The starting design is a 123-residue nanobody that lies across a largely helical face of a sigma factor from Eubacteriales. Its structures and the outcomes of every substitution come from computer prediction, and none has been measured experimentally.

Target: MGYSQSALVEGIKNKDVLAYEYMINKYTKTIYCLAYNILCQSLNREDIEECVSDVFLDAWVKINDFDQEKGNFRTWLLILTKCKALIYKRKKVLQMLLLSKD

Starting design: QVQLVESGGGLVQAGGSLRLSCAASGATSGIRIMTWFRQAPGKEREFVAAVGRFGSLTTYLPSVKGRFTISRDNAKNTVYLQMSSLKPEDTAVYYCGGFAFSGPGFDYAKTYWGQGTQVTVSS

A model of the two together, with the target as the first chain:
């Protein structure tokens, strides 16, 4: 069962559960790969998985910010992933600096 | 292997309040997003609210925003929907949903549903 980009985006705008499940099934490996590449030296697997989960919820929350006329959905998800992963990385760096103070 | 059980529905007058609960049991560690949907007679199932694992990211159907609050207690594996200022158009069966996915190279994303709880708002 497949979606065109326009059908998928419209389903996510309408909070259609099947559209959301399709997005997760289609894009998790891609998104995880990018998040892993950014975070693997900083965070464990569980934290990276949480980052990926936040990306999918962000997509649901922010879908009205996506402009189909200006880009493709896969690229937009990767942009969300990079932004979220960098936030996770900055939180870890701050935590490490605080722990280095005796 | 995951069961979702809703409770807290009932009959309430317009302007009243109800708190729905959804208890998750079984292999719940993979459930990342919890949701509420509702279905009124003769209508399609409608999204109501969603919450992420730690409660900080939420989204709502515009018509319930400000009246409904979704929250999550991970120690109890329970999600709540606090409903206030209820209106007759909120009358529906409310369904709890959970989106599970885990691990690198995910080979599944799985959706779980409860059986629903009836909310009836009289005028």
């Amino acid at each position: 069962m497949g979606y065109s980009q326009s059908a998928l985006v419209e389903g996510i705008k309408n909070k259609d559960v099947l559209a959301y499940e399709y997005m997760i099934n289609k894009y998790t490996k891609t998104i995880y790969c990018l998040a892993y590449n950014i975070l693997c030296q900083s965070l464990n697997r569980e934290d990276i998985e949480e980052c990926v989960s936040d990306v999918f919820l962000d997509a649901w929350v922010k879908i009205n910010d996506f402009d189909q006329e200006k880009g493709n959905f896969r690229t937009w998800l990767l942009i969300l992933t990079k932004c979220k992963a960098l936030i996770y990385k900055r939180k870890k760096v701050l935590q490490m600096l605080l722990l280095s103070k005796d | 292997q995951v069961q979702l059980v809703e409770s807290g529905g009932g009959l309430v007058q317009a302007g009243g309040s109800l708190r729905l609960s959804c208890a998750a049991s079984g292999a719940t560690s993979g459930i990342r997003i919890m949701t509420w949907f509702r279905q009124a007679p003769g209508k399609e199932r409608e999204f109501v609210a969603a919450v992420g694992r730690f409660g900080s990211l939420t989204t709502y159907l515009p018509s319930v925003k400000g009246r409904f609050t979704i929250s999550r207690d991970n120690a109890k594996n329970t999600v709540y929907l606090q409903m206030s200022s209820l209106k007759p158009e909120d009358t529906a069966v409310y369904y709890c949903g959970g989106f599970a996915f885990s691990g690198p190279g995910f080979d599944y994303a799985k959706t779980y549903w409860g059986q629903g709880t009836q909310v009836t708002v009289s005028s």

Numbering is sequential along each chain and follows no antibody scheme. Binder Arg32 in CDR1 and Arg53 in CDR2 meet an acidic patch around target Glu50. In CDR3, Phe99 rests on target Val17, Tyr20 and Trp60, and Phe101 on target Ile24, Ser53 and Phe56. Aromatic framework residues extend the interface. All substitutions are in the binder, and each variant is built on and compared with the current lead, initially this design.

Arg32Glu + Gly103Asp replaces an arginine salt-bridged to target Glu49 and Glu50, and a CDR3 glycine whose backbone hydrogen-bonds to the same Glu49. The variant ranks far lower and is discarded. No reliable binding mode emerges, plausibly because the acidic patch repels the new carboxylates.

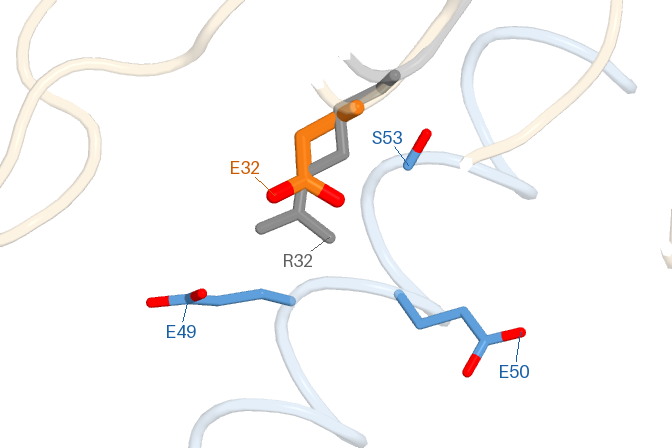
Arg32Glu beside target Glu49, Glu50 and Ser53, with the old side chain gray, the new one orange and target residues blue. In every panel, a dashed line is a polar contact in that particular model; only those that persist from model to model count as bonds in the text.

In Gly52Glu + Pro104Ala, the original CDR2 glycine grazes target Leu57, and the CDR3 proline rests against target Tyr32 and Arg45. This pair scores below the current lead and is dropped. Its placement is too uncertain to interpret, although glutamate may be unwelcome so near the target's acids.

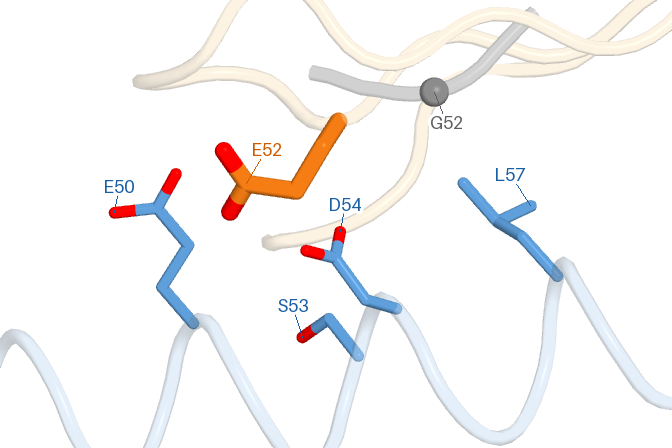
Gly52Glu near target Glu50, Asp54 and Leu57.

Ser102Arg + Ala109Ser alters CDR3, where Ser102 brushes target Glu49, and Ala109 lies against target Ile24 with a backbone hydrogen bond to target Asn25. The effect is predicted to be neutral, and the lead stands. The arginine finds no stable partner and the new serine only skims Asn25, suggesting that alanine's exact contacts are dispensable.

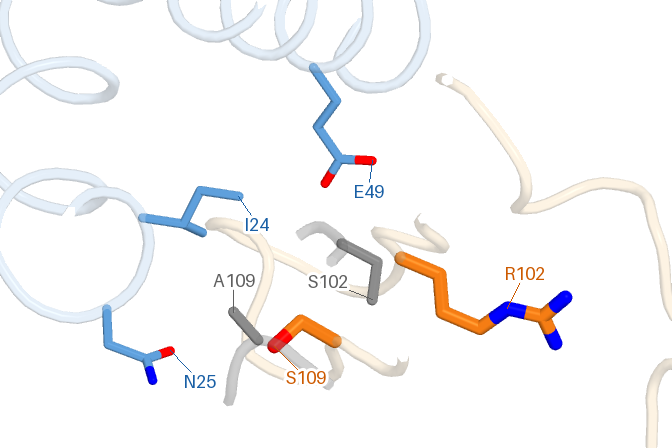
Ser102Arg + Ala109Ser with target Ile24, Asn25 and Glu49.

Arg32Ser + Ala109Leu shortens the side chain paired with target Glu49 and Glu50 and enlarges the one against target Ile24. It ranks lower and is not kept. The complex cannot be placed with confidence, so lost charge pairing and crowding both remain possible causes.

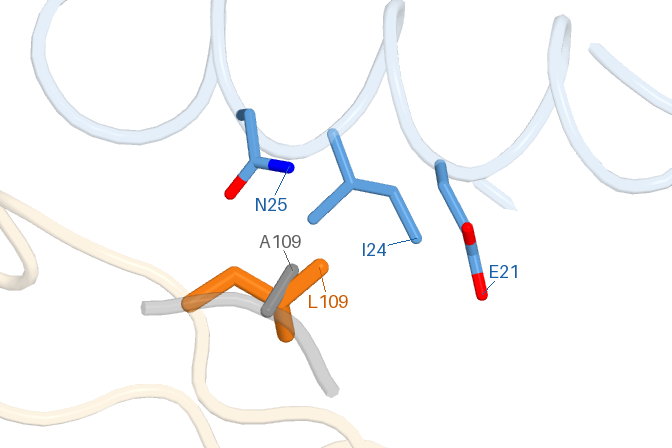
Ala109Leu beside target Glu21, Ile24 and Asn25.

Arg32Lys + Gly103Pro + Pro104Ser + Tyr108Arg changes the arginine and glycine that engage target Glu49, the proline on target Tyr32 and Arg45, and a CDR3 tyrosine grazing target Asn25. The combination ranks higher and becomes the current lead. Binder Lys32 keeps the Glu49 salt bridge, Pro103 fits against target Thr28, Tyr32, Glu49 and Val52, and Ser104 retains its predecessor's packing while hydrogen-bonding to Glu49. Although binder Phe106 leaves Thr28, the relocated proline may fill this surface better. No substitution can be credited alone.

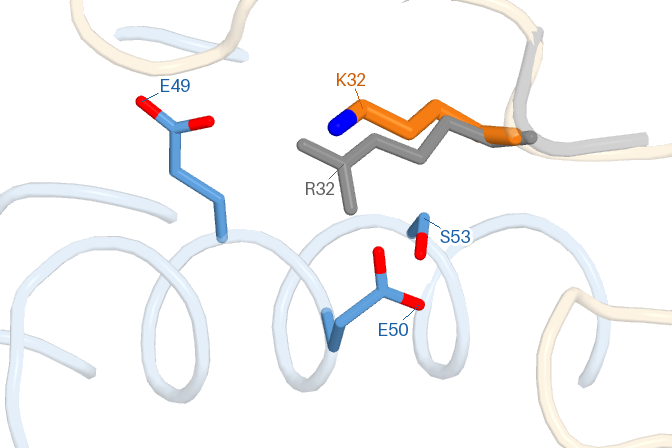
Arg32Lys with target Glu49, Glu50 and Ser53.

Arg53Asn + Phe99Met removes a salt bridge to target Glu50 and the ring lying on target Val17, Tyr20, Glu21 and Trp60. The ranking hardly moves, and neither is adopted. Methionine preserves the hydrophobic contacts, while asparagine only brushes Glu50 and binder Lys32 loses its salt bridge. Individual ion pairs therefore seem expendable.

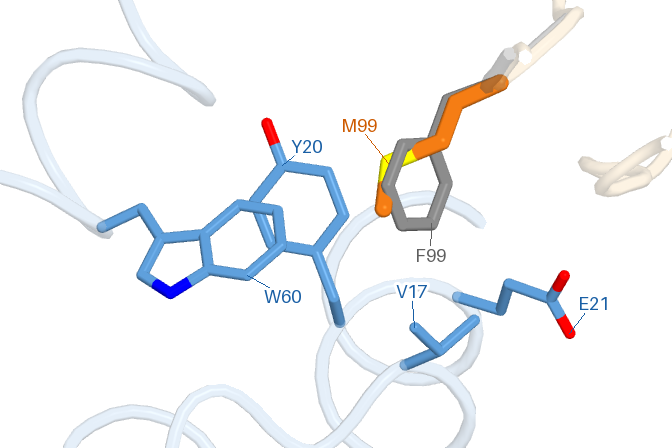
Phe99Met among target Val17, Tyr20, Glu21 and Trp60.

Leu57Asn + Pro103Ile exchanges a CDR2 leucine on target Asp54 and Leu57, together with the proline on target Thr28, Tyr32, Glu49 and Val52. It scores about level with the lead, which is retained. Asparagine hydrogen-bonds to target Asp58, and binder Ser104 loses some contacts. Isoleucine covers the same surface as proline, so nonpolar bulk may matter more here than the ring.

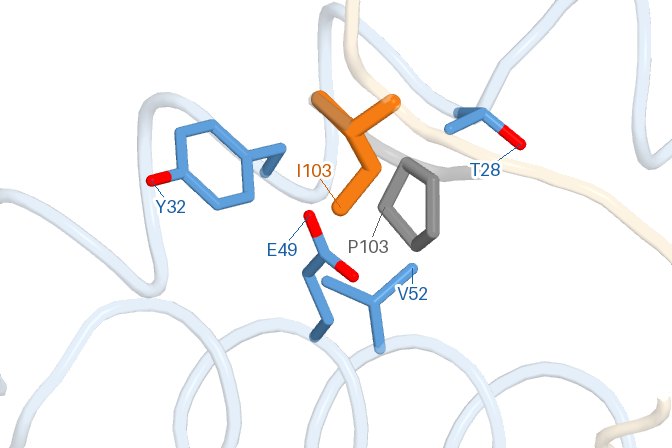
Pro103Ile against target Thr28, Tyr32, Glu49 and Val52.

Ser102Thr + Ala109Gly adds a methyl group at the edge of target Thr28 and Glu49 and removes the one touching target Ile24. Predicted to be deleterious, the pair is set aside. Threonine stays peripheral, glycine loses both the packing and the bond to target Asn25, and binder Thr35 and Ala50 leave target Trp60. A more flexible CDR3 could explain this.

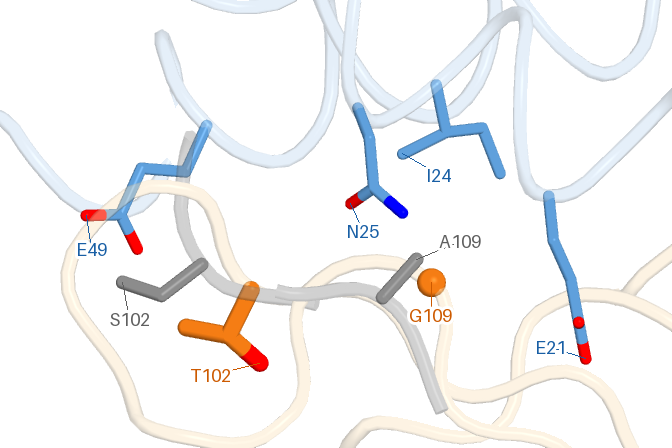
Ser102Thr + Ala109Gly with target Glu21, Ile24, Asn25 and Glu49.

Phe54Ser + Leu57Val trims CDR2, where the phenylalanine lies on target Glu50 and the leucine on target Asp54 and Leu57. The variant scores above the current lead and replaces it. Serine still meets Glu50, and valine the target leucine. The contacts reveal little, but a small polar residue probably suits acidic surroundings better than a phenyl ring.

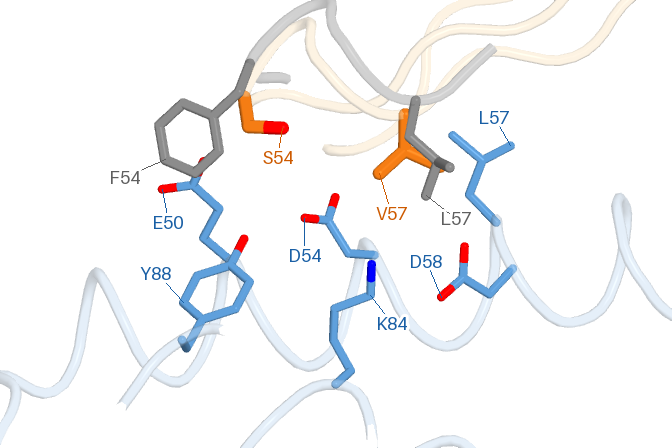
Phe54Ser + Leu57Val near target Glu50, Asp54, Leu57 and Asp58.

Phe101Trp + Asp107Thr enlarges the ring on target Ile24, Ser53 and Phe56 and replaces a CDR3 aspartate that has no steady partner. This is predicted to be beneficial, and both are carried forward. Tryptophan keeps those contacts and adds packing and a hydrogen bond to target Thr28, while threonine brushes target Asn25. The indole's larger face and NH donor offer a likely explanation, though removing a negative charge may also help.

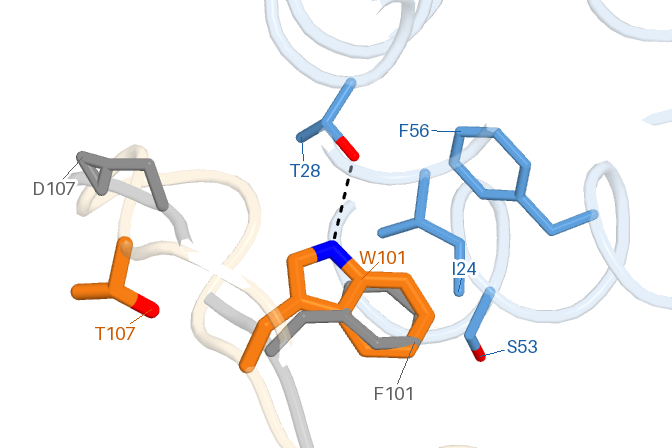
Phe101Trp + Asp107Thr with target Ile24, Thr28, Ser53 and Phe56.

Thr35Ser + Val57Leu + Pro103Arg + Ser104Gly spans all three loops. On the target, the threonine touches Trp60, the valine Asp54 and Leu57, the proline Glu49 and Val52, and the serine Tyr32, Arg45 and Glu49. The result falls far below the lead and is rejected. Binder Ser35 and Gly104 lose their predecessors' contacts, whereas the leucine keeps valine's. Arg103 pairs with target Glu49 but approaches the like-charged target Arg45. Lost packing and a looser loop may outweigh the new salt bridge.

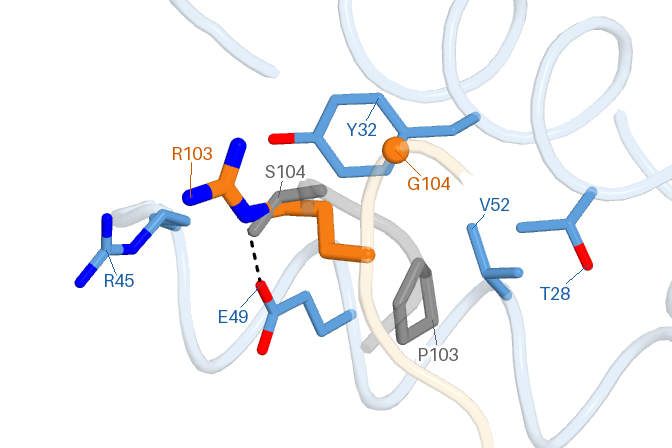
Pro103Arg + Ser104Gly beside target Tyr32, Arg45, Glu49 and Val52.

Thr59Asn + Phe99Ile + Pro103Arg + Arg108Thr changes the same proline, along with a CDR2 threonine on target Trp60 and Val61, the ring around target Tyr20, and an arginine on target Asn25. Its rank is essentially unchanged, so the lead stays. Packing thins at the substituted sites, but Arg103 makes a backbone hydrogen bond to target Arg45, and binder Phe106 reaches target Thr28 and Glu49, perhaps in compensation. Arg103 alone is thus unlikely to explain the preceding drop.

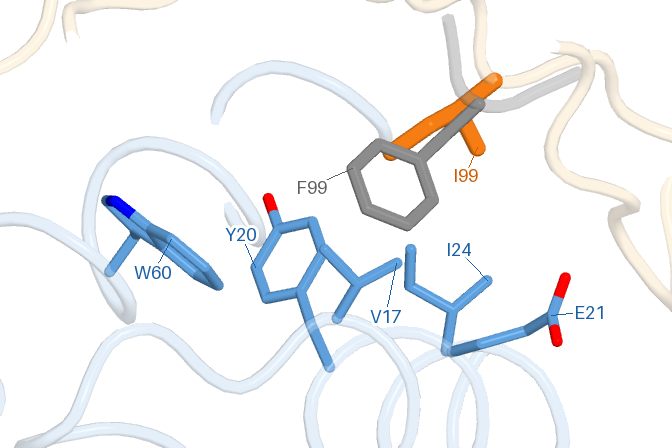
Phe99Ile among target Val17, Tyr20, Glu21, Ile24 and Trp60.

Gly52Asp + Ala109Glu puts acids in place of the glycine skimming target Asp54 and Leu57 and the alanine on target Ile24 and Asn25. It is predicted to be strongly deleterious and goes no further. Asp52 sits close to target Glu50 and Asp54, and Glu109 makes no lasting contact. Repulsion and lost anchoring probably combine.

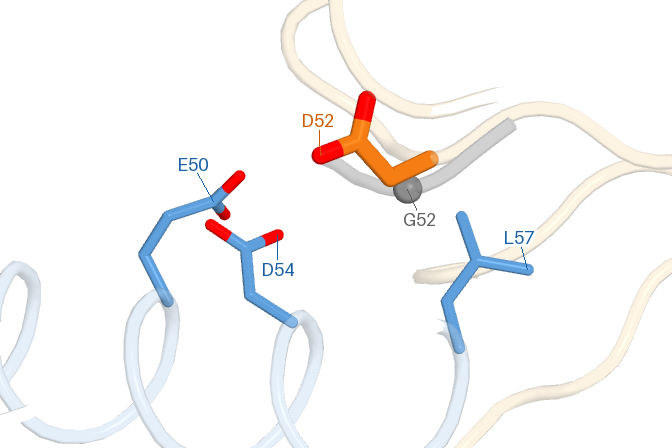
Gly52Asp near target Glu50, Asp54 and Leu57.

Val57Arg + Ala109Gly replaces that alanine again, together with the valine on target Asp54 and Leu57. The variant ranks lower, leaving the lead in place. Arginine forms a salt bridge with target Asp58 but nears target Lys84, which may cancel the gain. Glycine keeps the backbone bond yet loses target Ile24, and may again loosen the loop.

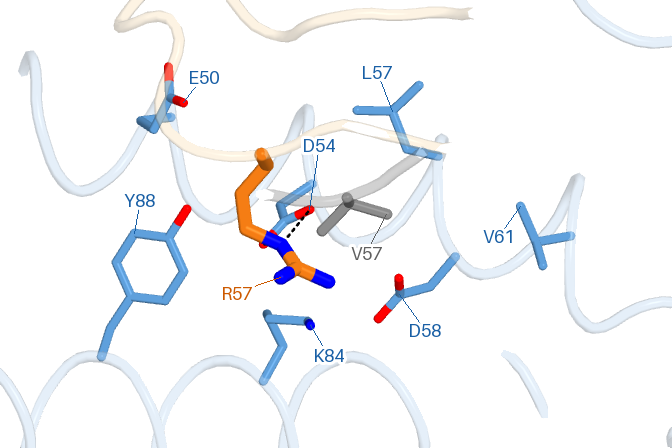
Val57Arg with target Asp54, Leu57, Asp58 and Lys84.

Val57Tyr + Thr58Tyr changes the same valine and its CDR2 neighbour, which lightly touches target Leu57 and Val61. The prediction is neutral, and neither is retained. Tyr57 lies along target Leu57, Asp58 and Val61 and hydrogen-bonds to the aspartate, while Tyr58 has no stable partner. Binder Ser54 and Thr59 lose contacts, possibly offsetting these additions.

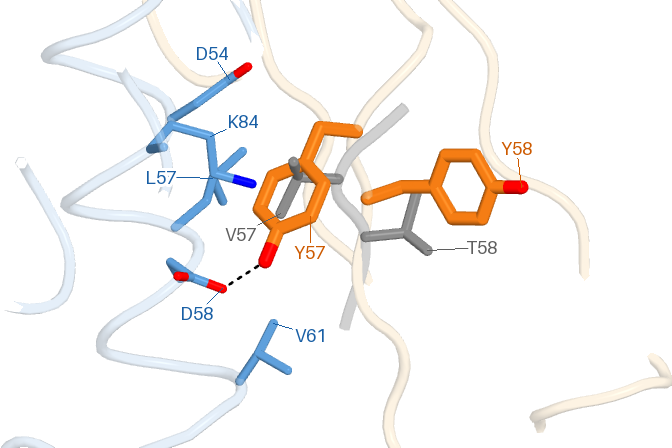
Val57Tyr + Thr58Tyr beside target Leu57, Asp58 and Val61.

Thr59Asp + Trp101Leu replaces the threonine on target Trp60 and Val61 and the indole on target Ile24, Thr28, Ser53 and Phe56. It scores far below the current lead and is discarded. Leucine reaches only Ser53, aspartate scarcely meets Val61, and binder Thr35 and Ala50 come away from Trp60. Leucine probably underfills the aromatic site, and the acid may be ill suited to its hydrophobic neighbours.

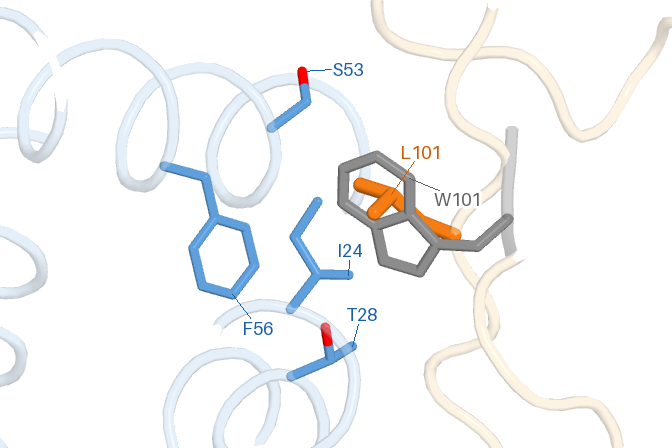
Trp101Leu against target Ile24, Thr28, Ser53 and Phe56.

Gly52Ser + Thr111Asn alters the glycine near target Asp54 and Leu57, and a CDR3 threonine that touches target Val17 and hydrogen-bonds to target Glu21. The pair ranks higher and gives the new lead. Serine packs against both its neighbours and hydrogen-bonds to Asp54, while asparagine keeps the packing and only the backbone bond. An uncharged donor beside the target's acid is a plausible cause, although contacts also shift elsewhere.

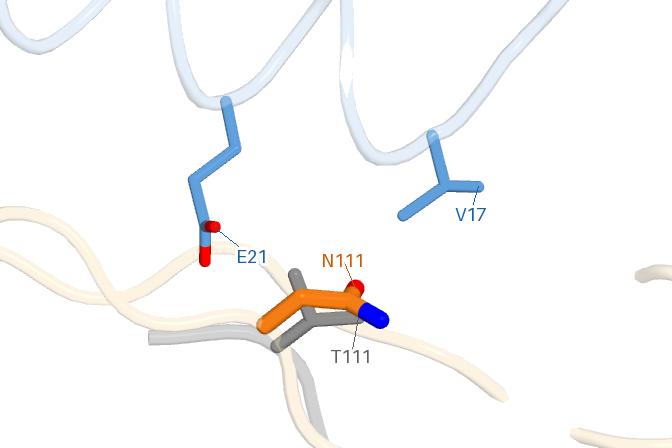
Thr111Asn with target Val17 and Glu21.

Lys32Arg + Phe99Ile exchanges the lysine paired with target Glu49 and the ring on target Val17, Tyr20, Glu21 and Ile24. The variant scores below the lead and is not adopted. Arginine forms salt bridges with target Glu46, Glu49 and Glu50, but isoleucine retains only Tyr20. The added ion pairs apparently fail to repay the lost packing. Ile99 is tolerated in an earlier combination, however, so its cost may depend on context, or arginine may share the responsibility.

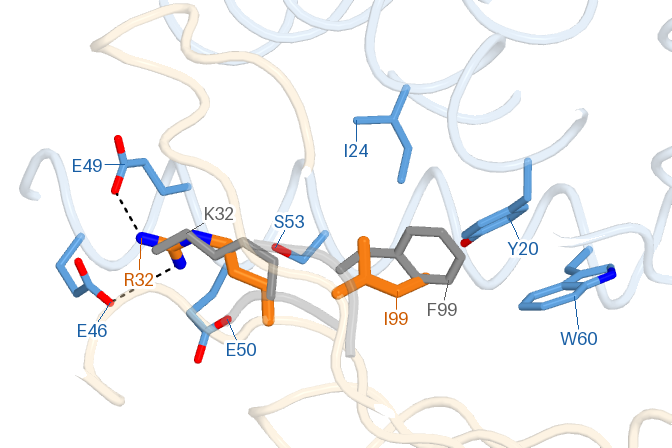
Lys32Arg + Phe99Ile with target Tyr20, Ile24, Glu46, Glu49 and Glu50.

The best design overall carries Arg32Lys + Gly52Ser + Phe54Ser + Leu57Val + Phe101Trp + Gly103Pro + Pro104Ser + Asp107Thr + Tyr108Arg + Thr111Asn. It ranks far higher than the start, and its interface is predicted with confidence.

Final design: QVQLVESGGGLVQAGGSLRLSCAASGATSGIKIMTWFRQAPGKEREFVAAVSRSGSVTTYLPSVKGRFTISRDNAKNTVYLQMSSLKPEDTAVYYCGGFAWSPSGFTRAKNYWGQGTQVTVSS

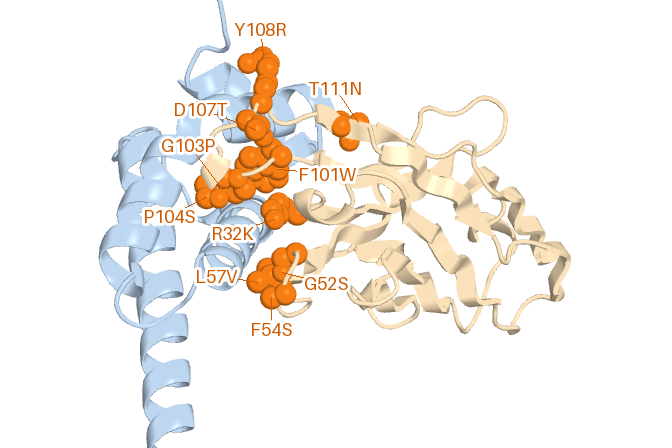
The whole final complex, with the target pale blue, the binder pale orange and side chains that differ from the start as orange spheres.

Against this target, the predictions favor aromatic packing on the hydrophobic surface and small hydrogen-bond donors along the acidic one, although each preference is inferred from combined substitutions. CDR3 carries much of the interface. It is best served by tryptophan at 101 against target Ile24, Thr28 and Phe56, phenylalanine or methionine at 99 over target Val17 and Tyr20, proline or isoleucine at 103, and alanine or serine at 109. Serines at binder positions 52, 54 and 104 suit target Asp54, Glu50 and Glu49, with lysine at 32 supplying a complementary charge, while binder position 57 accepts varied side chains. The predictions disfavor acids facing the acidic patch, glycine at 104 or 109, larger residues at 109 and a smaller aliphatic residue at 101, and they give little reward for extra salt bridges gained at the expense of packing.